Designing a minibinder for small nuclear ribonucleoprotein G

The surface this binder covers is built mostly from beta strands, with patches of valine, isoleucine, leucine and methionine set among arginines and other polar residues. It belongs to small nuclear ribonucleoprotein G from red algae (Rhodophyta), one of the Sm proteins of the spliceosome.

The target sequence is: MAKYLPEMKQWMEKRLSLGLNGNRTVEGTLRGYDQFMNIVLNDCVEVKKDGERRPIGMSVIRGNSILTMETLQRGS

The starting binder, 73 residues long, is: SQPEMRRVLYGILDFLERHDYGYSVIDKDATLLSPDKPLSPEAREELESFLRENRDTLLELIENGPVKLDPDD

Predicted starting complex, target first:
């Protein structure tokens, strides 16, 4: 989990895709994080396994629930 | 304000830890949507009351830019 901390500053305000416990995938704009990888995302979308995308609002996520994290936007 | 936004976010994180949830979803109107698992009616009311008490701060979180959760960020 802490392996993503060096990248979080540059990922602020960018779209992220998070793989969460329970086989859930959430995409959202990074609004905040802390040293424990607790994360706030805005304008989130839950991506269902069948490809359905369900708009959701803000997600407040505990760091220990994050399995994978990647940016959906390229840095310069 | 940053201190208020941080306080509200850590209040939500504390709730998630106490009830063993991984995350919580709040819609654009600061209303609780589906969490990662069902809440008991009591736990749901606890979180919904907290969200209502802090609605203005939650709207600030939803509409505004980065929140510094760690003062040493």
């Amino acid at each position: 989990m802490a392996k993503y901390l060096p990248e979080m500053k540059q990922w602020m305000e960018k779209r992220l895709s998070l793989g969460l416990n329970g086989n859930r995938t959430v995409e959202g704009t990074l609004r905040g994080y802390d040293q424990f990888m607790n994360i706030v995302l805005n304008d989130c979308v839950e991506v269902k396994k069948d490809g359905e995308r369900r708009p959701i609002g803000m997600s407040v996520i505990r760091g220990n629930s994050i399995l994978t994290m990647e940016t959906l936007q390229r840095g310069s | 304000s940053q201190p208020e936004m941080r306080r509200v976010l850590y209040g939500i994180l504390d709730f998630l830890e106490r009830h063993d949830y991984g995350y919580s979803v709040i819609d654009k109107d600061a209303t609780l949507l589906s969490p990662d698992k069902p809440l008991s009616p009591e736990a749901r009311e606890e979180l919904e009351s907290f969200l209502r008490e802090n609605r203005d701060t939650l709207l600030e979180l939803i509409e505004n830019g980065p929140v510094k959760l760690d003062p040493d960020d």

In the starting model, the binder's first strand pairs with the target strand around M58 and V60. Its first helix lies across target N38, V40, V60 and R62, while the end of its second helix and the tail that follows reach target N42 and the stretch from R31 to D34.

Every structure and every effect on binding here is computed by a predictive model, and none is measured. Each trial mutates the best design so far, called the parent, and is judged against it.

1. The summary for L16D and Y23V, written here as L16->D and Y23->V, is a large predicted setback. In the parent, L16 on the first helix rests against target V60 and R62. Binder Y23, on the first strand, lies against target L20, R24 and I61 and hydrogen bonds to that arginine. The variant cannot be placed reliably on the target, so its contacts are unknown. Putting a charge beside a valine and shrinking a well-seated aromatic ring could each be costly, and this trial cannot separate them. The starting design stays as the parent.

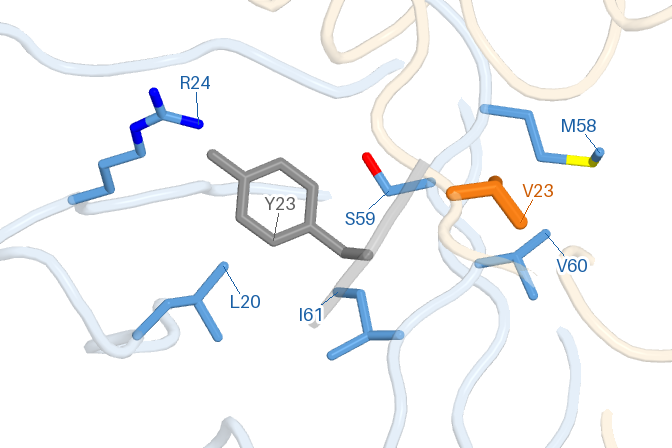
Y23->V, with the variant overlaid on the parent's pose near target L20, R24 and I61, showing the old side chain in gray, the new one in orange and target residues in blue. The close-ups each come from a single predicted structure, whose polar contacts are dashed; the text counts only contacts that most of the models share.

2. On this target, I26->Q with K28->L is predicted to be a wash. Binder I26, on the first strand, meets target M58 through both a backbone hydrogen bond and side-chain contact, and glutamine keeps only the bond. Loop position 28 has no lasting contact as either lysine or leucine. Elsewhere, binder N64 loses its backbone hydrogen bond to target R31. The backbone pairing may be what counts at position 26, since it survives the change of side chain. Neither mutation is kept.

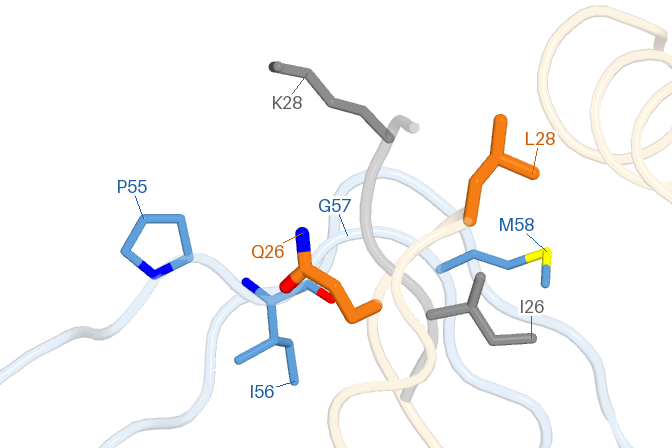
I26->Q and K28->L, with target P55, I56, G57 and M58.

3. The variant carrying L9->W and L16->W is modelled as a looser binder than the parent. On the first helix, L9 touches target V40, and tryptophan spreads further onto target N38, I39 and V60. At binder position 16, tryptophan holds on to target R62 but loses V60, and the bond from binder N64 to target R31 also goes. The large rings may fit poorly between helix and sheet despite the wider contact, though either mutation could be responsible. The parent is unchanged.

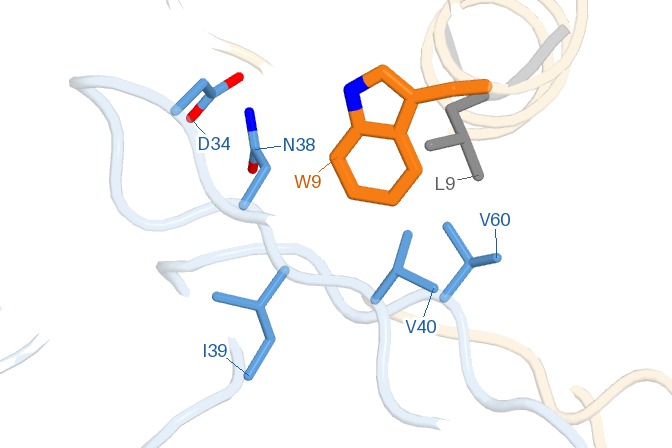
L9->W, with target N38, I39, V40 and V60.

4. Once L16->I and N64->R are made, the predicted interaction with the target is undermined. Isoleucine is as hydrophobic as leucine but branches closer to the backbone, and here it touches target R62 without reaching V60. Arginine at binder loop position 64 finds no stable partner, giving up the backbone bond to target R31. The backbone bonds from binder Y21 to target R62 and from binder I62 to target N42 vanish too. Shape at position 16 may matter, but the losses are too scattered to single out one cause. Both mutations are dropped.

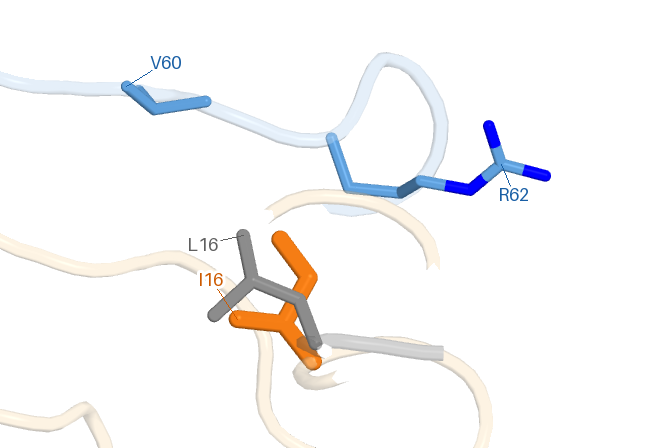
L16->I, with target V60 and R62.

5. Pairing L16->V with I62->V weakens predicted binding. Valine at binder position 16 again keeps target R62 and misses V60. On the second helix, valine at 62 preserves the backbone bond to target N42 but no longer leans on target M58. Binder P35 picks up contact with target R24, while binder N64 loses its bond to target R31. Tryptophan, isoleucine and valine at 16 have all lost the same contact in poorer variants, which suggests that leucine's reach is useful, although each came with a second mutation. The parent stands.

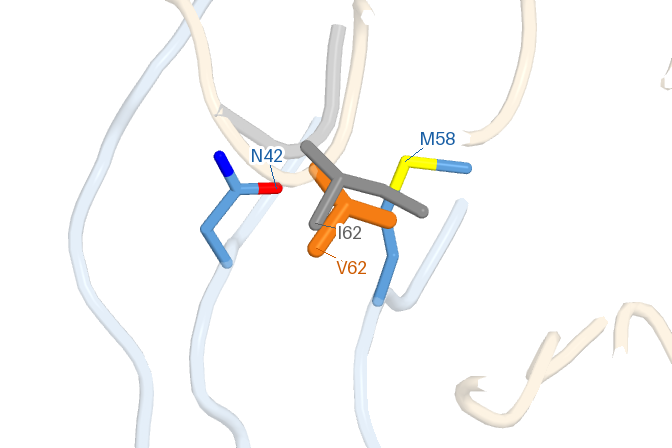
I62->V, with target N42 and M58.

6. For L13->A with L33->V, the computed verdict is a setback. Binder L13 extends from the first helix to target N38, V60 and R62, whereas alanine only grazes N38. On the second strand, binder L33 has just a faint contact with target I56, and valine has none that lasts. The gap left at position 13 is the likelier cause, since a methyl group cannot fill the space a leucine occupies. Neither change is carried forward.

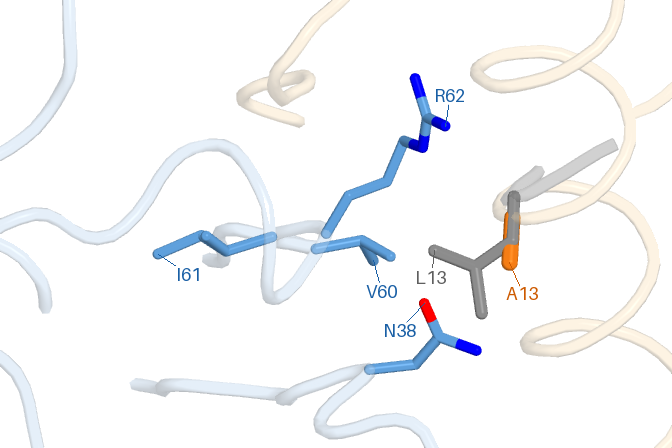
L13->A, with target N38, V60, I61 and R62.

7. Against this target, L13->E with Y21->E is a severe predicted impairment. The parent seats L13 against target N38, V60 and R62, and the backbone of its loop residue Y21 hydrogen bonds to the same arginine. The variant has no trustworthy bound arrangement to compare. Glutamate might look like a natural partner for target R62, but at binder position 13 it would probably have to shed water to sit against target V60, an expensive step for a charged group. The parent is retained.

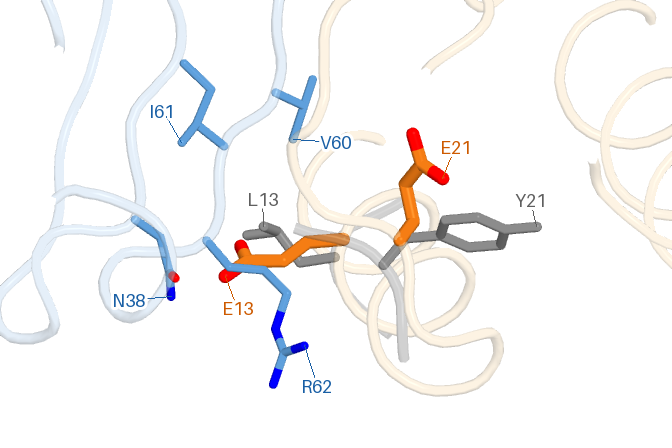
L13->E and Y21->E, overlaid on the parent's pose beside target N38, V60, I61 and R62.

8. The E17->W variant is expected to bind on a par with the parent. Glutamate at this first-helix position lies against target R62, and so does tryptophan. An acid can complement arginine's charge and an aromatic ring can lie along its flat end, so the two may serve equally well, or the position may simply contribute little. The mutation is not adopted.

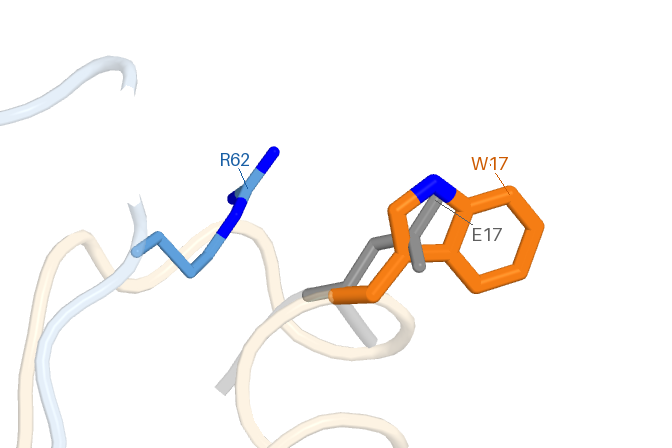
E17->W, with target R62.

9. With N64->K and P66->R in place, the modelled interaction stays about as strong as the parent's. Both sit in the loop after the second helix. Lysine loses the backbone bond that binder N64 makes to target R31, and arginine trades the proline's contact with target M12 and E13 for a salt bridge to E13. Gain and loss may cancel, or both may be minor, as trial 2 also shed the N64 bond at no clear cost. The starting design remains the parent.

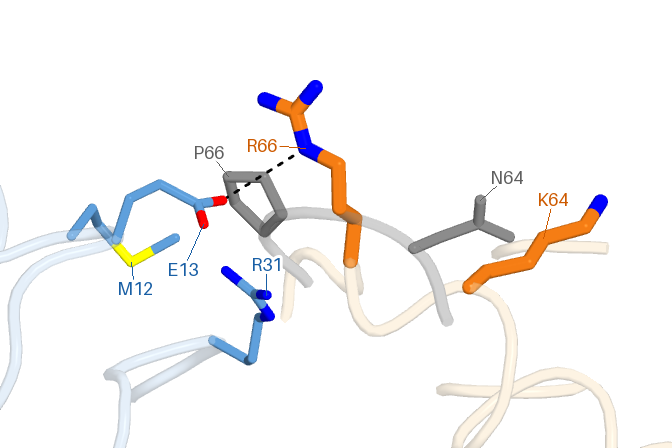
P66->R and N64->K, with target M12, E13 and R31.

10. In sum, Y21->D with L69->Q is a predicted setback. Aspartate at binder position 21 loses the backbone bond to target R62 and only brushes that residue and target S65. In the binder's tail, L69 lies along target G32, Y33 and D34, while the more polar glutamine makes no lasting contact. Binder P66 also slips off target E13. The leucine may help pin the tail down, but the loss at position 21 could matter as much. Both mutations are discarded.

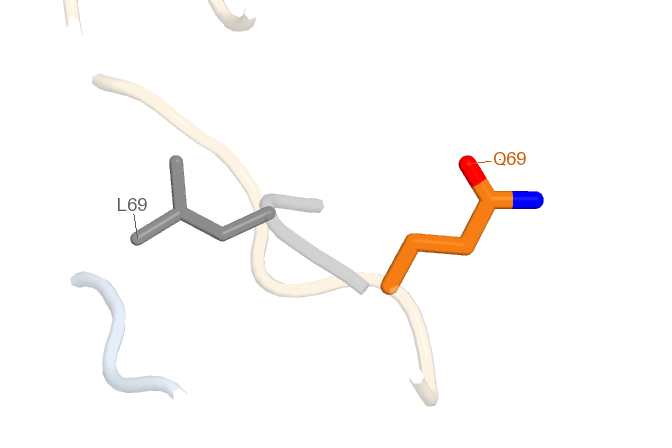
L69->Q, with the parent overlaid on the variant's pose and no target residue near enough to draw.

11. On this target, V25->F is a predicted improvement. Valine on the binder's first strand reaches only target I56. Phenylalanine keeps that contact and extends to target R24, V26 and S59. Nearby, binder Y23 gains a hydrogen bond to the backbone of target N21 and contact with target S65. As the only mutation, V25->F earns the credit, probably because its ring covers a partly hydrophobic patch that valine is too short to span. This variant becomes the parent.

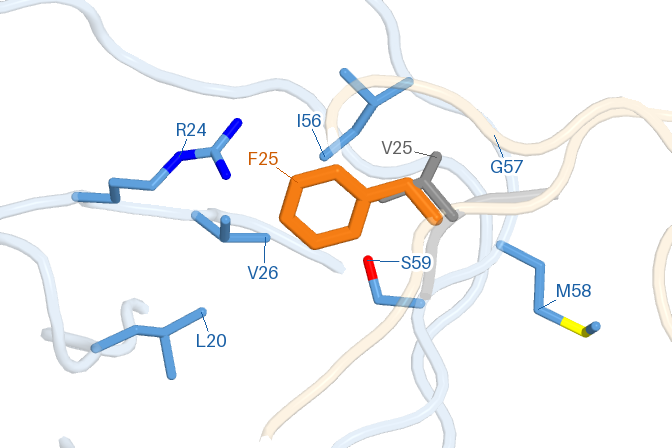
V25->F, with target R24, V26, I56 and S59.

12. The variant with G22->L and F25->L is computed to bind more loosely than the new parent. Leucine at binder position 25 retains target I56 and S59 but loses R24 and V26. At loop position 22, leucine keeps glycine's backbone bonds to target R62 and S65 and adds contact with target N21 and S65. Binder Y23 gives up its recent gains for a hydrogen bond to target R24, binder L16 leaves target V60, and binder L69 gains contact with target D34. Losing the ring is a plausible cause, though replacing a flexible glycine may also strain the loop. The parent keeps G22 and F25.

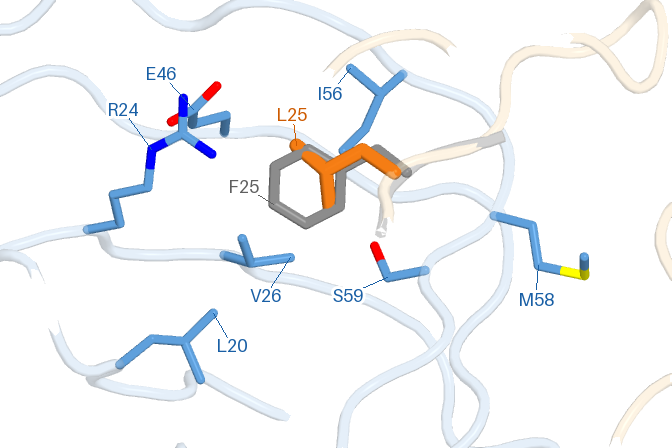
F25->L, with target R24, V26, I56 and S59.

13. Once L9->I and D73->Q are made, the predicted interaction is strengthened. Isoleucine at binder position 9 sits against target V40 just as leucine does. At the binder's last residue, aspartate's salt bridge to target K9 gives way to a light touch of glutamine on target Y33. Elsewhere, binder S34 gains a hydrogen bond to target R24, and binder G65 loses a backbone bond to target R31. These contacts do not clearly explain the gain, and neither mutation can be credited alone. Both pass into the new parent.

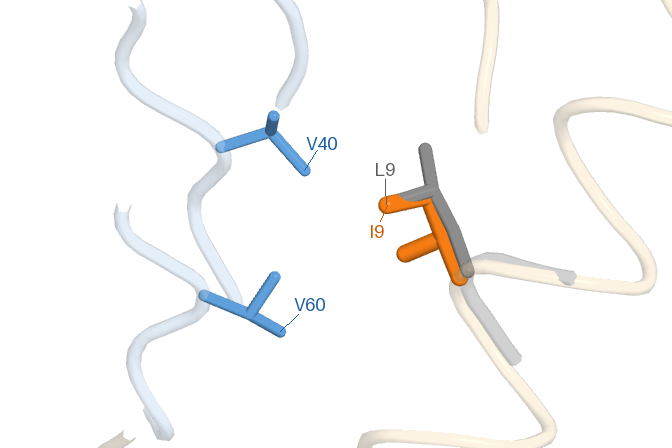
L9->I, with target V40 and V60.

14. Combining S34->W with Q73->R weakens binding in the model. On the binder's second strand, tryptophan lies against target R24 but loses serine's hydrogen bond to it. Arginine at the binder's tip loses the faint contact with target Y33, while binder D70 comes to rest on target D34. Target R24 may prefer a polar partner from this direction, although the tail mutation could also contribute. The parent stays as it is.

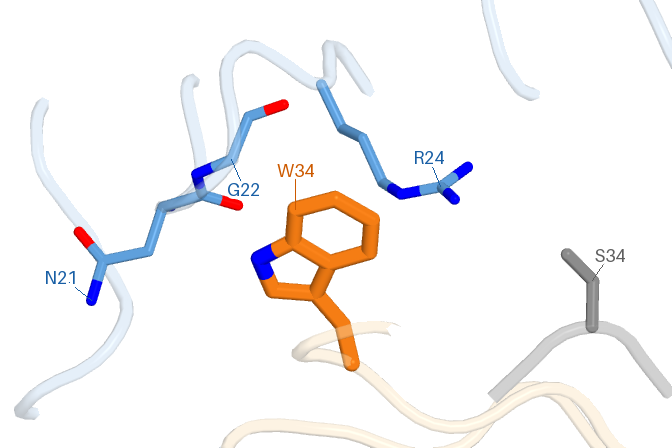
S34->W, with the parent overlaid on the variant's pose near target N21, G22 and R24.

15. The summary for S34->E with P35->A is a predicted improvement. Glutamate replaces serine's hydrogen bond to target R24 with salt bridges to target R24 and R54, although it also comes close to the like charge of target E46. Alanine at binder position 35 only skims target R24, losing the proline's backbone bond to it. Attraction to the arginines plausibly outweighs these costs, but removing a proline may also let the strand settle differently. Both mutations are carried forward.

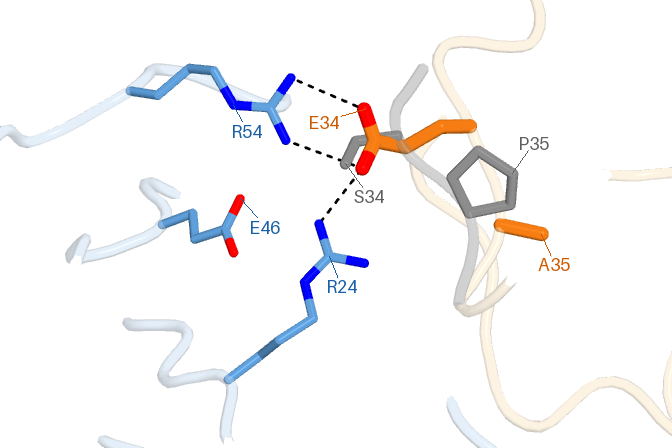
S34->E and P35->A, with target R24, E46 and R54.

16. Against this target, I9->E is a large predicted impairment. Isoleucine makes a hydrophobic contact with target V40, and with glutamate in its place the model finds no convincing way to seat the binder. This single mutation isolates the position, and the likely reason is the cost of pressing a charge against a nonpolar patch. The parent keeps I9.

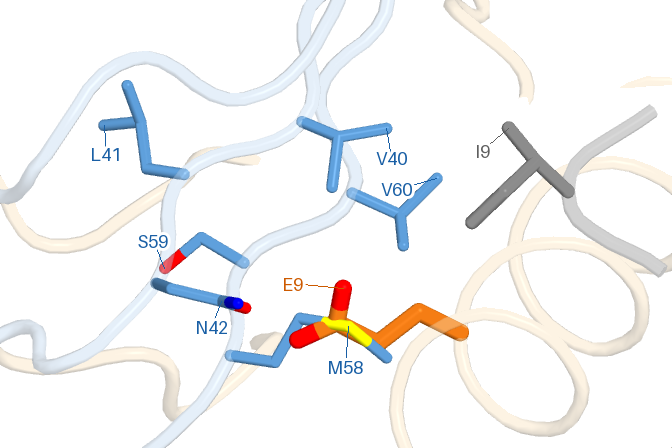
I9->E, overlaid on the parent's pose near target V40, M58 and V60.

The best design overall comes from trial 15. It carries L9->I, V25->F, S34->E, P35->A and D73->Q, and is predicted to bind far better than the start, with a confidently modelled interface.

Its sequence is: SQPEMRRVIYGILDFLERHDYGYSFIDKDATLLEADKPLSPEAREELESFLRENRDTLLELIENGPVKLDPDQ

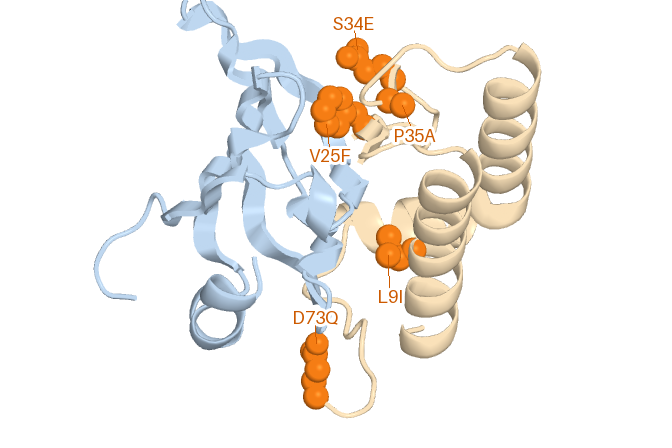
The whole final complex, with the target in pale blue, the binder in pale orange and the side chains that differ from the start as orange spheres.

So what does this target want? The predictions favor a binder that pairs its backbone with target M58, V60 and R62, through binder positions 26, 24 and 22, and lays aromatic rings beside that pairing. Phenylalanine at binder position 25 has the clearest support, reaching target R24, V26, I56 and S59. Tyrosine at 23 looks worth keeping too.

Over target V40 and V60, the models favor medium-sized hydrophobic side chains on the first helix: isoleucine or leucine at 9, and leucine at 13 and 16. Toward the edges, they favor glutamate at binder position 34, tested together with alanine at 35, facing target R24 and R54, and probably leucine at 69 to hold the tail. Binder positions 17, 26, 28, 64 and 66 appear more forgiving.

Above all, the predictions argue against acidic residues on the helix's hydrophobic face, directly at position 9 and through paired mutations at 13 and 16. They also caution against shrinking the side chains at 13, 16, 23 or 25, and against tryptophan at 9 and 16, where fit seems to matter more than size.